The target is an S24 family peptidase from Xanthocytophaga.

Target sequence: MKVVDYFEAAEELFPTALPLYETYVPMGFPSPAENYTAASLDIATYLIRRKATTYYIKVEGDSMYPVIHSGALLVVDRSLYPRAGDIVVALINRELMVKRIRYSEEQIYLVAENEAYPTVAITHYTDFEVQGVVTFAINQFRKFD

Starting minibinder: PPEPFRLPFDEAGLSPEQKERLRLVQNRFKIEAYFLVHERGPEGAAEAIARLRREYRAQYEEIRQ

Here is the predicted structure of the unmutated complex.
């Protein structure tokens, strides 16, 4: 899966809080509507924990299908160190890619979610660097007309 | 971003062979550093990575001679 665009988080954010409806409240326990906490959510604030280290990328290809769809918007945090199972943006032999990272027996592996794509073993002959950890993927299912 | 798992690179005056040796040293350092973070977490690995960086820097300086 290849990166086709990237965007920094906006210098100034304008919060747009929208209702977040939680379904945790147990059934059969009525309370006045004002006693239910109707949380609100601004999506930019929710996605961006650290503005200085967060950026967005647009991606293409099907190597991370079905987890990440072609055309998805990814939220990436450069301040995070990659842990096993993380999806990372990595520079591999001068090419920027999105892969899942795995550690097994002293070998680092970069794994595509699509089984049609080969797993890449990282050796000391491989130039690689993790550029950030993907914290969110926004798949678009319905296209805008 | 986190301090990159990167040794200082000054390639001025280096032969192609020296540059390739430095690239391999850098790549070994990176692999070991990522494993340390994997095993110990970012905070738990910080001192070990700093020590590892010093050891690999010594190899880097040897190659430059």
């Amino acid at each position: 899966m290849k990166v086709v665009d990237y965007f920094e988080a906006a210098e100034e954010l304008f919060p747009t809080a929208l209702p977040l409806y939680e379904t945790y409240v147990p059934m059969g326990f009525p309370s006045p509507a004002e006693n239910y906490t109707a949380a609100s959510l601004d999506i930019a604030t929710y996605l961006i924990r650290r503005k200085a280290t967060t950026y967005y990328i647009k991606v293409e290809g099907d190597s991370m299908y079905p987890v990440i769809h072609s055309g998805a918007l990814l939220v990436v945090d450069r301040s995070l160190y990659p842990r096993a199972g993380d999806i990372v943006v990595a520079l591999i032999n001068r090419e920027l890619m999105v892969k899942r990272i795995r550690y097994s027996e002293e070998q680092i592996y970069l794994v595509a979610e699509n089984e049609a794509y080969p797993t890449v073993a990282i050796t000391h002959y491989t130039d690689f660097e993790v550029q950030g950890v993907v914290t969110f993927a926004i798949n678009q299912f319905r296209k805008f007309d | 971003p986190p301090e990159p798992f990167r040794l200082p690179f000054d390639e001025a005056g280096l032969s192609p062979e020296q540059k390739e040796r430095l690239r391999l040293v850098q790549n070994r350092f990176k692999i070991e550093a990522y494993f340390l973070v994997h095993e110990r977490g970012p905070e738990g690995a910080a001192e070990a990575i700093a020590r590892l960086r010093r050891e690999y820097r010594a190899q880097y300086e040897e190659i430059r001679q």

All the structures and binding outcomes below come from computation, and none has been measured.

If we mutate the binder's Pro2 to Glu, Phe5 to Tyr and Tyr34 to Met, should we expect it to improve?

Result: No, expect a steep decline, so the starting design remains the incumbent, our best so far. In that design, Pro2 and Phe5 lie in the opening loop against the target's Tyr81. Tyr34, on the first helix, nestles among the target's Pro82, Ile108, Phe128 and Val130 and hydrogen bonds to the Val130 backbone. Methionine has no hydroxyl for that bond, but the mutant cannot be placed reliably and no single mutation can be blamed.

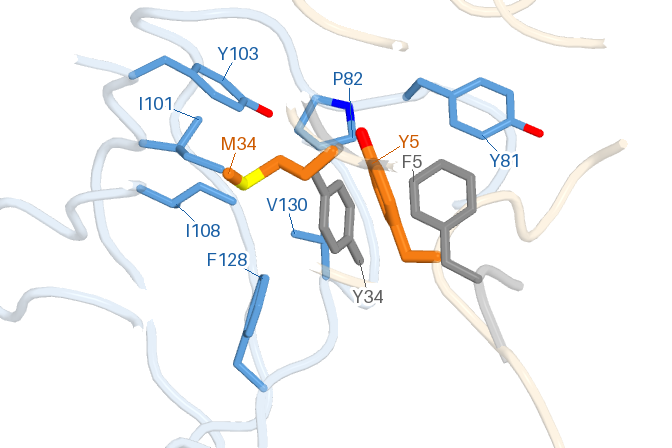
Tyr34 to Met and Phe5 to Tyr, overlaid on the earlier pose near the target's Tyr81, Pro82 and Val130, with old side chains gray, new ones orange and target residues blue. In every panel, a dashed line is a polar contact in that particular model; only those that persist from model to model count as bonds in the text.

What does Arg23 to His do to predicted binding?

Result: It weakens it greatly. From the first helix, Arg23 forms a salt bridge with the target's Asp127 and a hydrogen bond to the backbone of its Tyr125. The mutant's position is too uncertain to read, but histidine is shorter and usually neutral, so it probably cannot replace that charge pair.

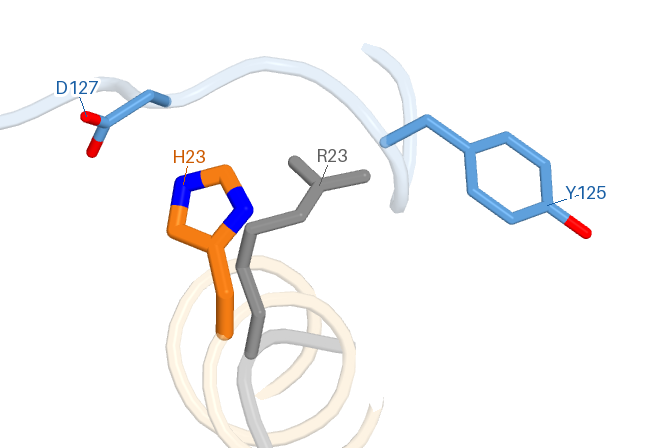
Arg23 to His beside the target's Tyr125 and Asp127.

Is the mutant with Arg28 to Lys, Phe35 to Leu and His38 to Asn predicted to outperform the incumbent?

Result: Yes, by a wide margin, and it becomes the incumbent. All three sit on the first helix. Asn38 keeps histidine's contact with the target's Tyr103 and adds a hydrogen bond to the backbone of its Ala84. Leu35 still meets the target's Tyr103, Glu106 and Ile108, though no longer Gln107, while Lys28 only grazes the target's His124, where arginine used to rest. Arg23 also gives up its backbone hydrogen bond. Smaller side chains may let the helix seat better, but the three mutations share the credit.

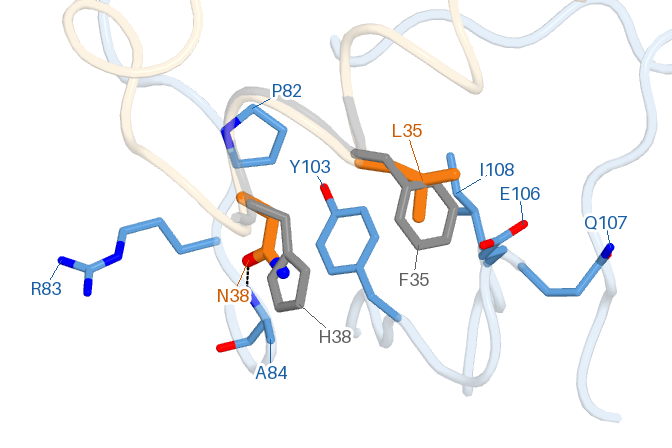
Phe35 to Leu and His38 to Asn near the target's Ala84, Tyr103, Glu106 and Ile108.

Do Asn27 to Tyr, Tyr34 to Arg and Pro42 to Val disrupt the modelled association with the target?

Result: Yes, severely. Asn27, on the first helix, hydrogen bonds to the target's Asp127 and to the backbone of its His124 and Thr126, a network that a bulky tyrosine is unlikely to reproduce. Arg34 brings a charge to a largely hydrophobic site, and Val42 replaces a second-helix proline that touches the target's Tyr81. With no trustworthy pose, each remains a suspect.

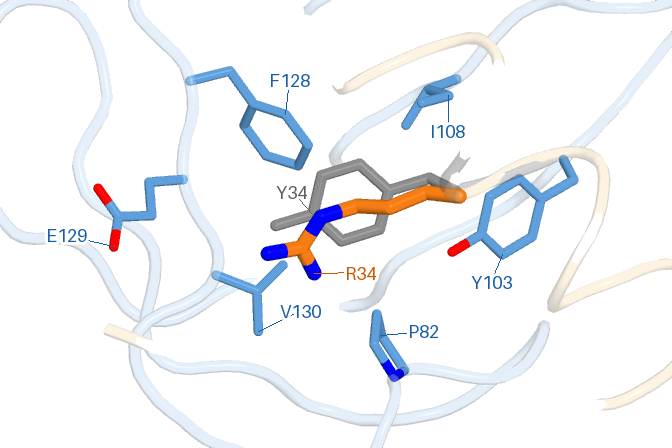
Tyr34 to Arg, overlaid on the earlier pose near the target's Pro82, Ile108, Phe128 and Val130.

Is the interaction likely to be reinforced by Ile31 to Asn, Tyr34 to Phe and Asn38 to Leu?

Result: No, it is predicted to be undermined. Ile31, midway along the first helix, covers the target's Ile108, Ile122, Thr123 and His124. Asparagine trades all of that for a hydrogen bond to the Thr123 backbone. Phe34 and Leu38 both reach the target's Ile101, but forfeit the backbone bonds to its Val130 and Ala84. The combination seems to put polar and greasy groups each where the other suits better.

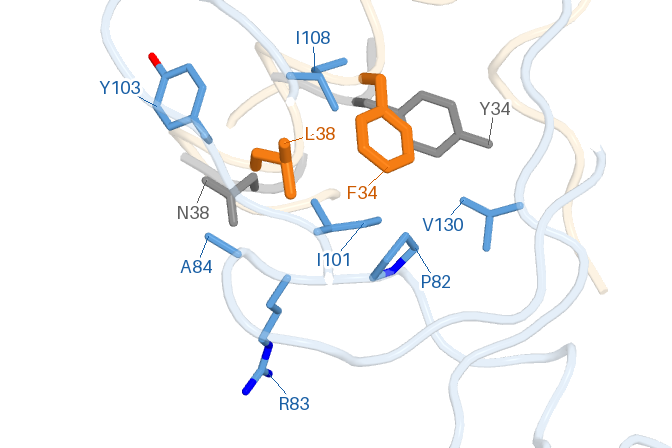
Tyr34 to Phe and Asn38 to Leu among the target's Ala84, Ile101, Tyr103 and Val130.

If we introduce Pro1 to Arg, Asn27 to Lys and Ile31 to Tyr, should we expect an improvement?

Result: No, expect a decline. Tyr31 keeps isoleucine's neighbors and adds hydrogen bonds to the target backbone at Glu106, Ile108 and Ile122. However, Lys27 abandons the asparagine's hydrogen bonds for a salt bridge with the target's Asp127, and Arg23 loses its own bridge to that residue. At the chain's tip, Arg1 lets go of the target's Glu129. The new salt bridge may simply displace the old one.

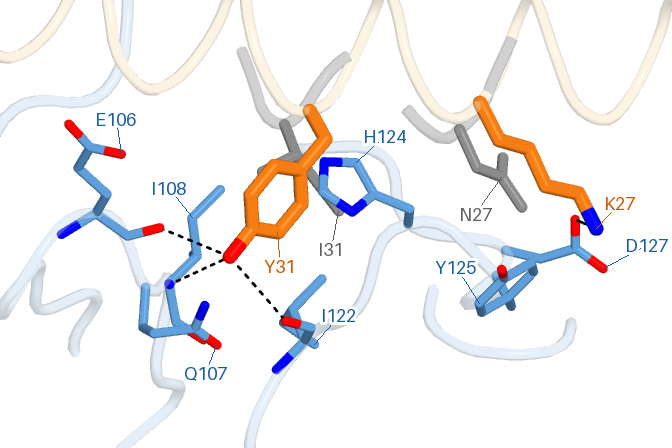
Ile31 to Tyr and Asn27 to Lys near the target's Glu106, Ile108, Ile122 and Asp127.

What do Leu24 to Ser, Ile31 to Leu and Tyr34 to Trp do to predicted binding?

Result: They weaken it sharply, and the model finds no convincing placement. Leu24, on the first helix, leans against the target's His124 and Tyr125, and serine offers them much less surface. Leu31 reshapes a well-surrounded side chain, while Trp34 is larger than tyrosine and lacks its hydroxyl. Their separate effects are unknown.

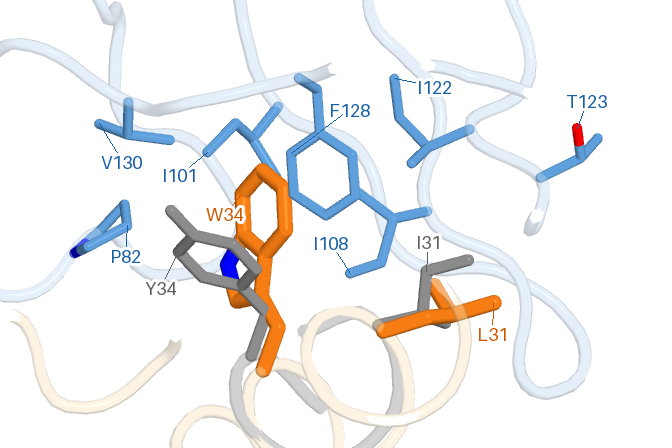
Tyr34 to Trp and Ile31 to Leu near the target's Pro82, Ile108, Ile122 and Phe128.

Is the Arg23 to Gln mutant predicted to bind better than the incumbent?

Result: No, it underperforms. Glutamine is long and polar but uncharged, so the salt bridge with the target's Asp127 dwindles to a faint touch. Together with the histidine mutant, this suggests that the positive charge matters here.

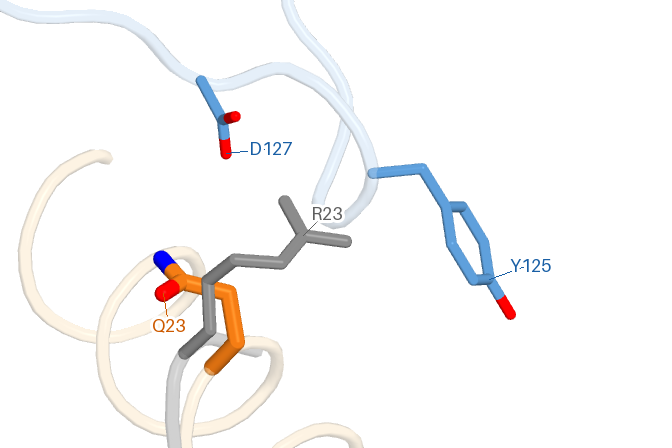
Arg23 to Gln beside the target's Tyr125 and Asp127.

Do Arg23 to Lys, Ile31 to Glu and Leu35 to Lys disrupt the predicted association?

Result: Yes, badly. Lys23 preserves the salt bridge to the target's Asp127 but fits less closely against it. Of the target residues that Ile31 covered, Glu31 retains only Ile108. Lys35 gains a hydrogen bond to the backbone of the target's Glu106 and leaves its Tyr103. Placing two charges on a hydrophobic patch is a plausible cause, so this mutant says little about lysine at position 23 alone.

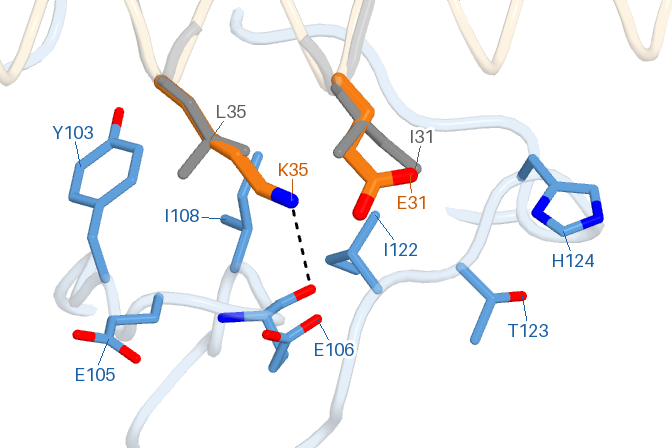
Ile31 to Glu and Leu35 to Lys near the target's Tyr103, Glu106, Ile108 and Ile122.

Is the interaction likely to be reinforced by Tyr34 to Phe on its own?

Result: No, it is predicted to be greatly undermined. The ring still sits among the target's Pro82, Ile108, Phe128 and Val130, but without the hydroxyl there is no hydrogen bond to the Val130 backbone. That points to the bond as an anchor, perhaps because it satisfies a polar group that the ring shields from water. The earlier triple mutant containing Phe34 declines less, so the cost appears to depend on the surrounding residues.

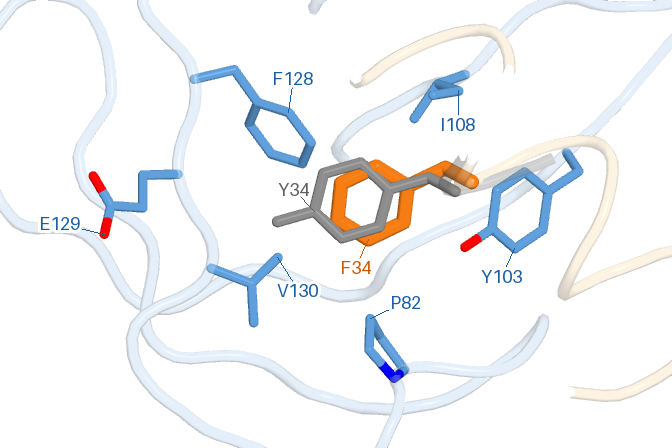
Tyr34 to Phe among the target's Pro82, Ile108, Phe128 and Val130.

If we introduce Leu24 to Asn, Asn27 to Tyr and Tyr34 to Arg, should we expect the binder to improve?

Result: No, expect a large decline. Tyr27 and Arg34 again appear together in a mutant with no dependable pose, this time with Pro42 intact. The mutations alter Leu24's hydrophobic contact and both the Asn27 and Tyr34 hydrogen bonding sites, probably more than the helix can tolerate.

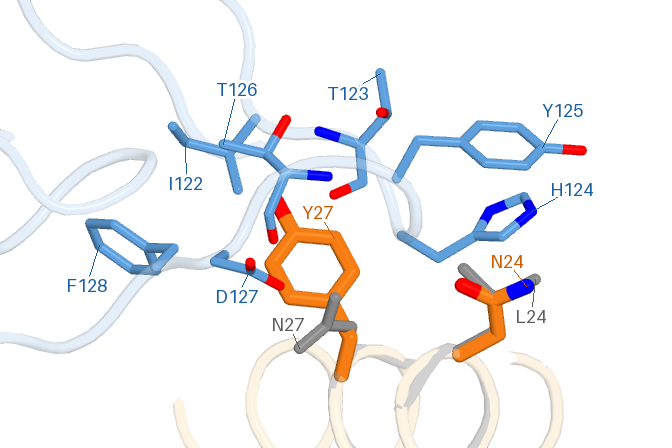
Asn27 to Tyr and Leu24 to Asn, overlaid on the earlier pose near the target's His124, Tyr125, Thr126 and Asp127.

What does Asn38 to Tyr do to predicted binding?

Result: It weakens it. Tyrosine lies against the target's Ala84 and Tyr103, much as the original histidine did, but loses the hydrogen bond to the Ala84 backbone. This lone mutation suggests that a small amide able to reach the backbone is worth more here than a large ring.

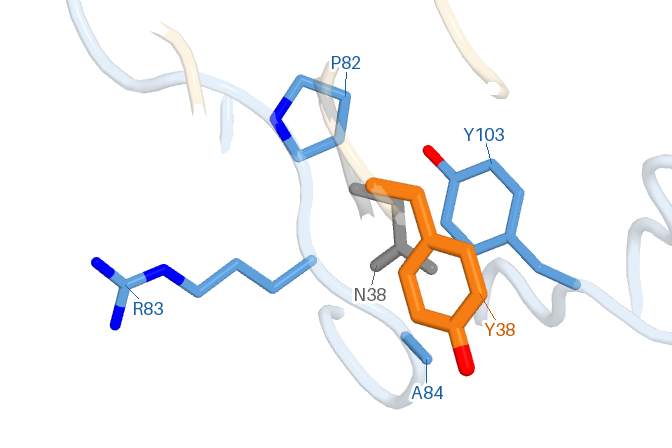
Asn38 to Tyr beside the target's Arg83, Ala84 and Tyr103.

Is the mutant with Phe5 to Tyr, Asp10 to Ser and Val25 to Leu predicted to outperform the incumbent?

Result: Yes, and it takes over as the incumbent. Tyr5 touches the target's Tyr81 and Pro82 just as phenylalanine did, and neither position 10 in the loop nor position 25 in the first helix has a lasting target contact before or after. Pro1 now settles against the target's Ser79 and Tyr81, and Pro4 against Tyr81. The loop may be better arranged, but that Pro4 contact also appears in several weaker mutants, and the contacts do not clearly explain the gain.

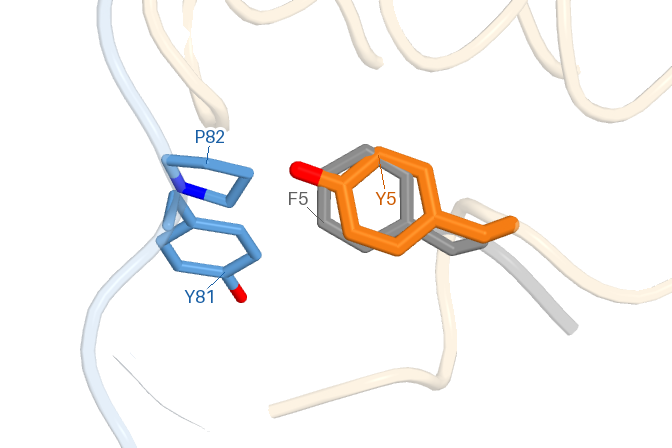
Phe5 to Tyr beside the target's Tyr81 and Pro82.

Do Tyr5 to Phe, Arg6 to Gln and Leu24 to Val disrupt the modelled association?

Result: Yes, it is weakened. Phe5 keeps the same partners, but Gln6 loses arginine's light touch on the target's Glu129, and the shorter Val24 reaches the target's Tyr125 without His124. Pro1 shifts from the target's Ser79 and Tyr81 to Glu129. Arg23 regains its backbone hydrogen bond, which is evidently not enough. With three changes, we cannot tell whether the Tyr5 hydroxyl matters.

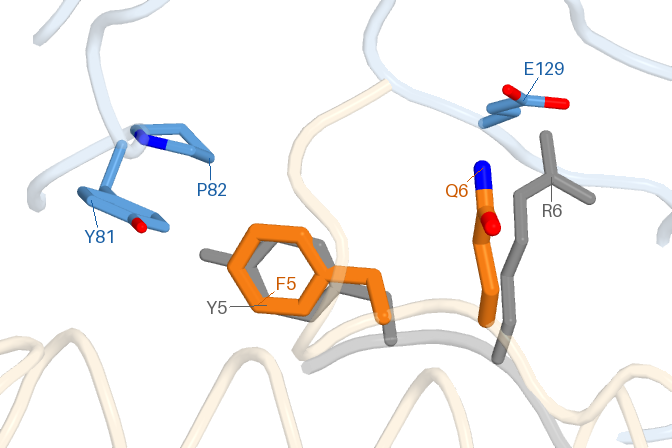
Tyr5 to Phe and Arg6 to Gln near the target's Tyr81, Pro82 and Glu129.

Is the interaction likely to be reinforced by Leu35 to Tyr?

Result: No, it is predicted to be undermined. Tyrosine keeps contact with the target's Tyr103 and Glu106 but misses Ile108, and Pro1 comes away from the target's Ser79 and Tyr81. The original phenylalanine did reach Ile108, so a ring can fit, but leucine's compact, nonpolar shape seems a better match than tyrosine's longer, polar-tipped one.

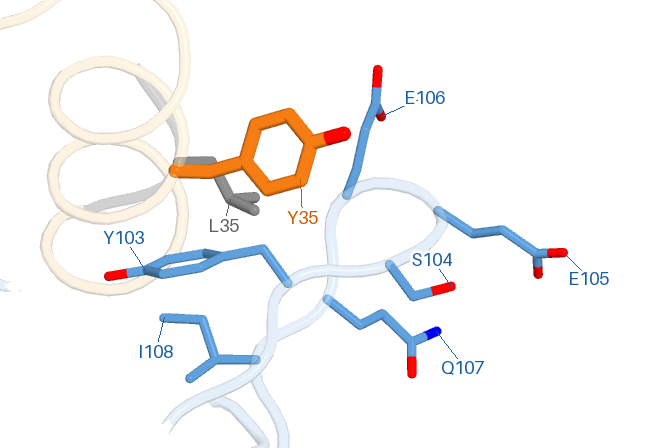
Leu35 to Tyr near the target's Tyr103, Glu106 and Ile108.

If we introduce Pro1 to Leu, Pro2 to His and Asn38 to Tyr, should we expect an improvement?

Result: No, expect a decline. His2 gains a hydrogen bond to the backbone of the target's Arg78, but Leu1 only brushes Arg78 and Tyr81. Tyr38 again sacrifices the bond to the target's Ala84, and Ile31 slips off the target's Ile108. Since Tyr38 is already unfavorable alone, the loop mutations need not be at fault.

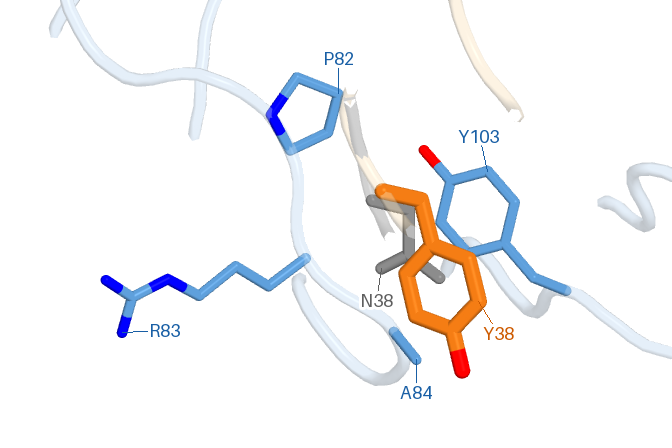
Asn38 to Tyr beside the target's Pro82, Ala84 and Tyr103.

What do Pro1 to Lys, Pro4 to Ala and Arg6 to Gln do to predicted binding?

Result: They weaken it greatly, leaving the binder's placement uncertain. All three lie in the opening loop, where both prolines touch the target's Tyr81 and Arg6 approaches its Glu129. Proline restricts the backbone, so removing two may loosen the loop as well as reduce its contact surface. The loop seems to matter even with the helices unchanged.

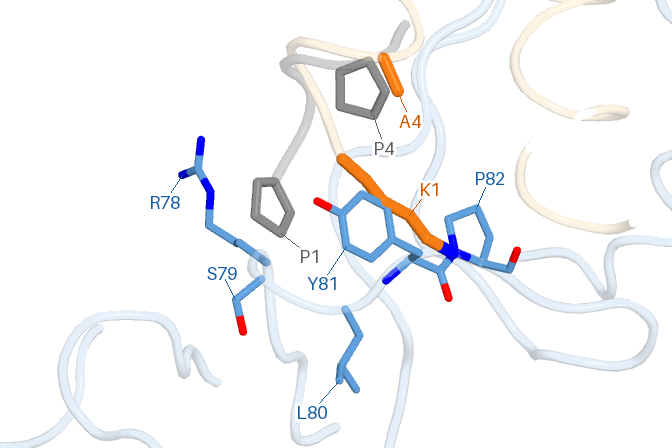
Pro1 to Lys and Pro4 to Ala, overlaid on the earlier pose near the target's Arg78, Ser79 and Tyr81.

Is the mutant with Ile31 to Leu, Leu35 to Gln and Asn38 to Tyr predicted to beat the incumbent?

Result: No, it underperforms. Leu31 moves off the target's Ile108 toward His124, and Gln35 touches only the target's Glu106, so neither covers Ile108 any longer. Tyr38 once more lacks its backbone bond. The binder's Glu39 also comes close to Glu106, pairing two negative charges. Any of these could contribute.

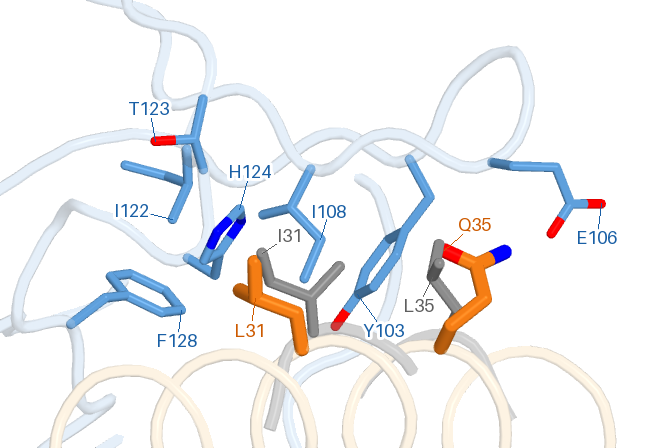
Ile31 to Leu and Leu35 to Gln near the target's Glu106, Ile108, Ile122 and His124.

Does Pro4 to Tyr disrupt the predicted association?

Result: No, it promotes it, and this mutant becomes the incumbent. Tyr4 keeps the contact with the target's Tyr81 and offers it a broader, aromatic face. Pro2 now reaches the target's Glu129 and Gln131, and the binder's Lys30 forms a salt bridge with Glu129. The mutation itself earns the credit, though the benefit may come partly from repositioning the loop. Position 4 evidently does not require proline.

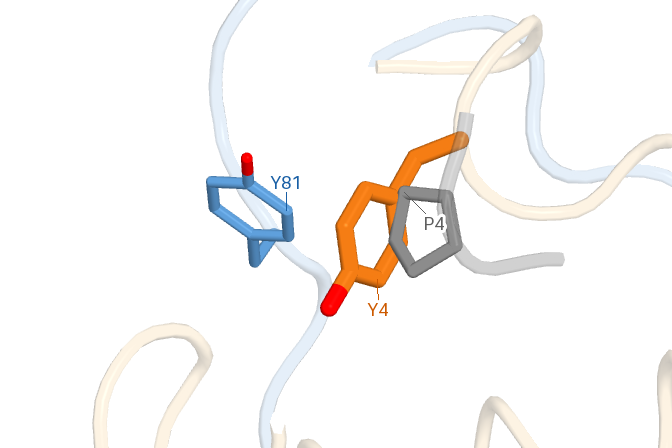
Pro4 to Tyr beside the target's Tyr81.

That last mutant is the best design overall, with a confidently modelled interface and a large predicted gain over the start. It carries Pro4 to Tyr, Phe5 to Tyr, Asp10 to Ser, Val25 to Leu, Arg28 to Lys, Phe35 to Leu and His38 to Asn.

Final sequence: PPEYYRLPFSEAGLSPEQKERLRLLQNKFKIEAYLLVNERGPEGAAEAIARLRREYRAQYEEIRQ

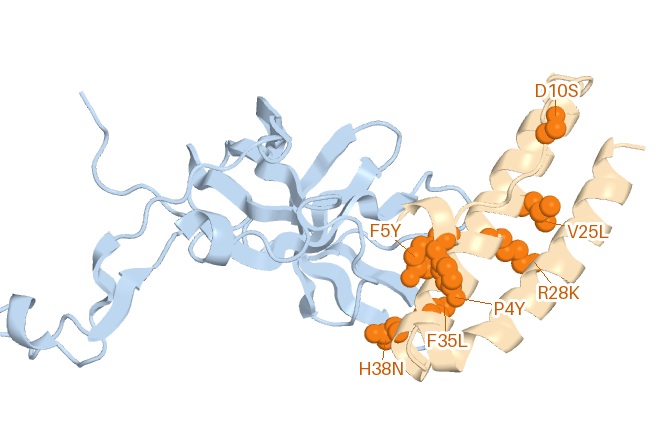
The final complex, with the target pale blue, the binder pale orange and side chains that differ from the start as orange spheres.

For this target, the predictions favor a helix that combines hydrophobic contact with hydrogen bonds to the target's backbone. Single mutations give the firmest support to four binder residues: Tyr34 with its hydroxyl on the target's Val130, Asn38 bonding to its Ala84, Arg23 pairing with its Asp127, and Leu35 against its Tyr103 and Ile108. Combined mutations suggest also keeping nonpolar Leu24 and Ile31, and Asn27 with its bonds to the target's His124, Thr126 and Asp127. In the opening loop, the predictions favor rings around the target's Tyr81, especially Tyr4, alongside Pro1 and Tyr5.

They disfavor removing the Tyr34 hydroxyl, neutralizing position 23 and putting tyrosine at 35 or 38. Less directly, they warn against charged or amide side chains at 31 and 35, where a new hydrogen bond does not appear to repay the loss of hydrophobic contact.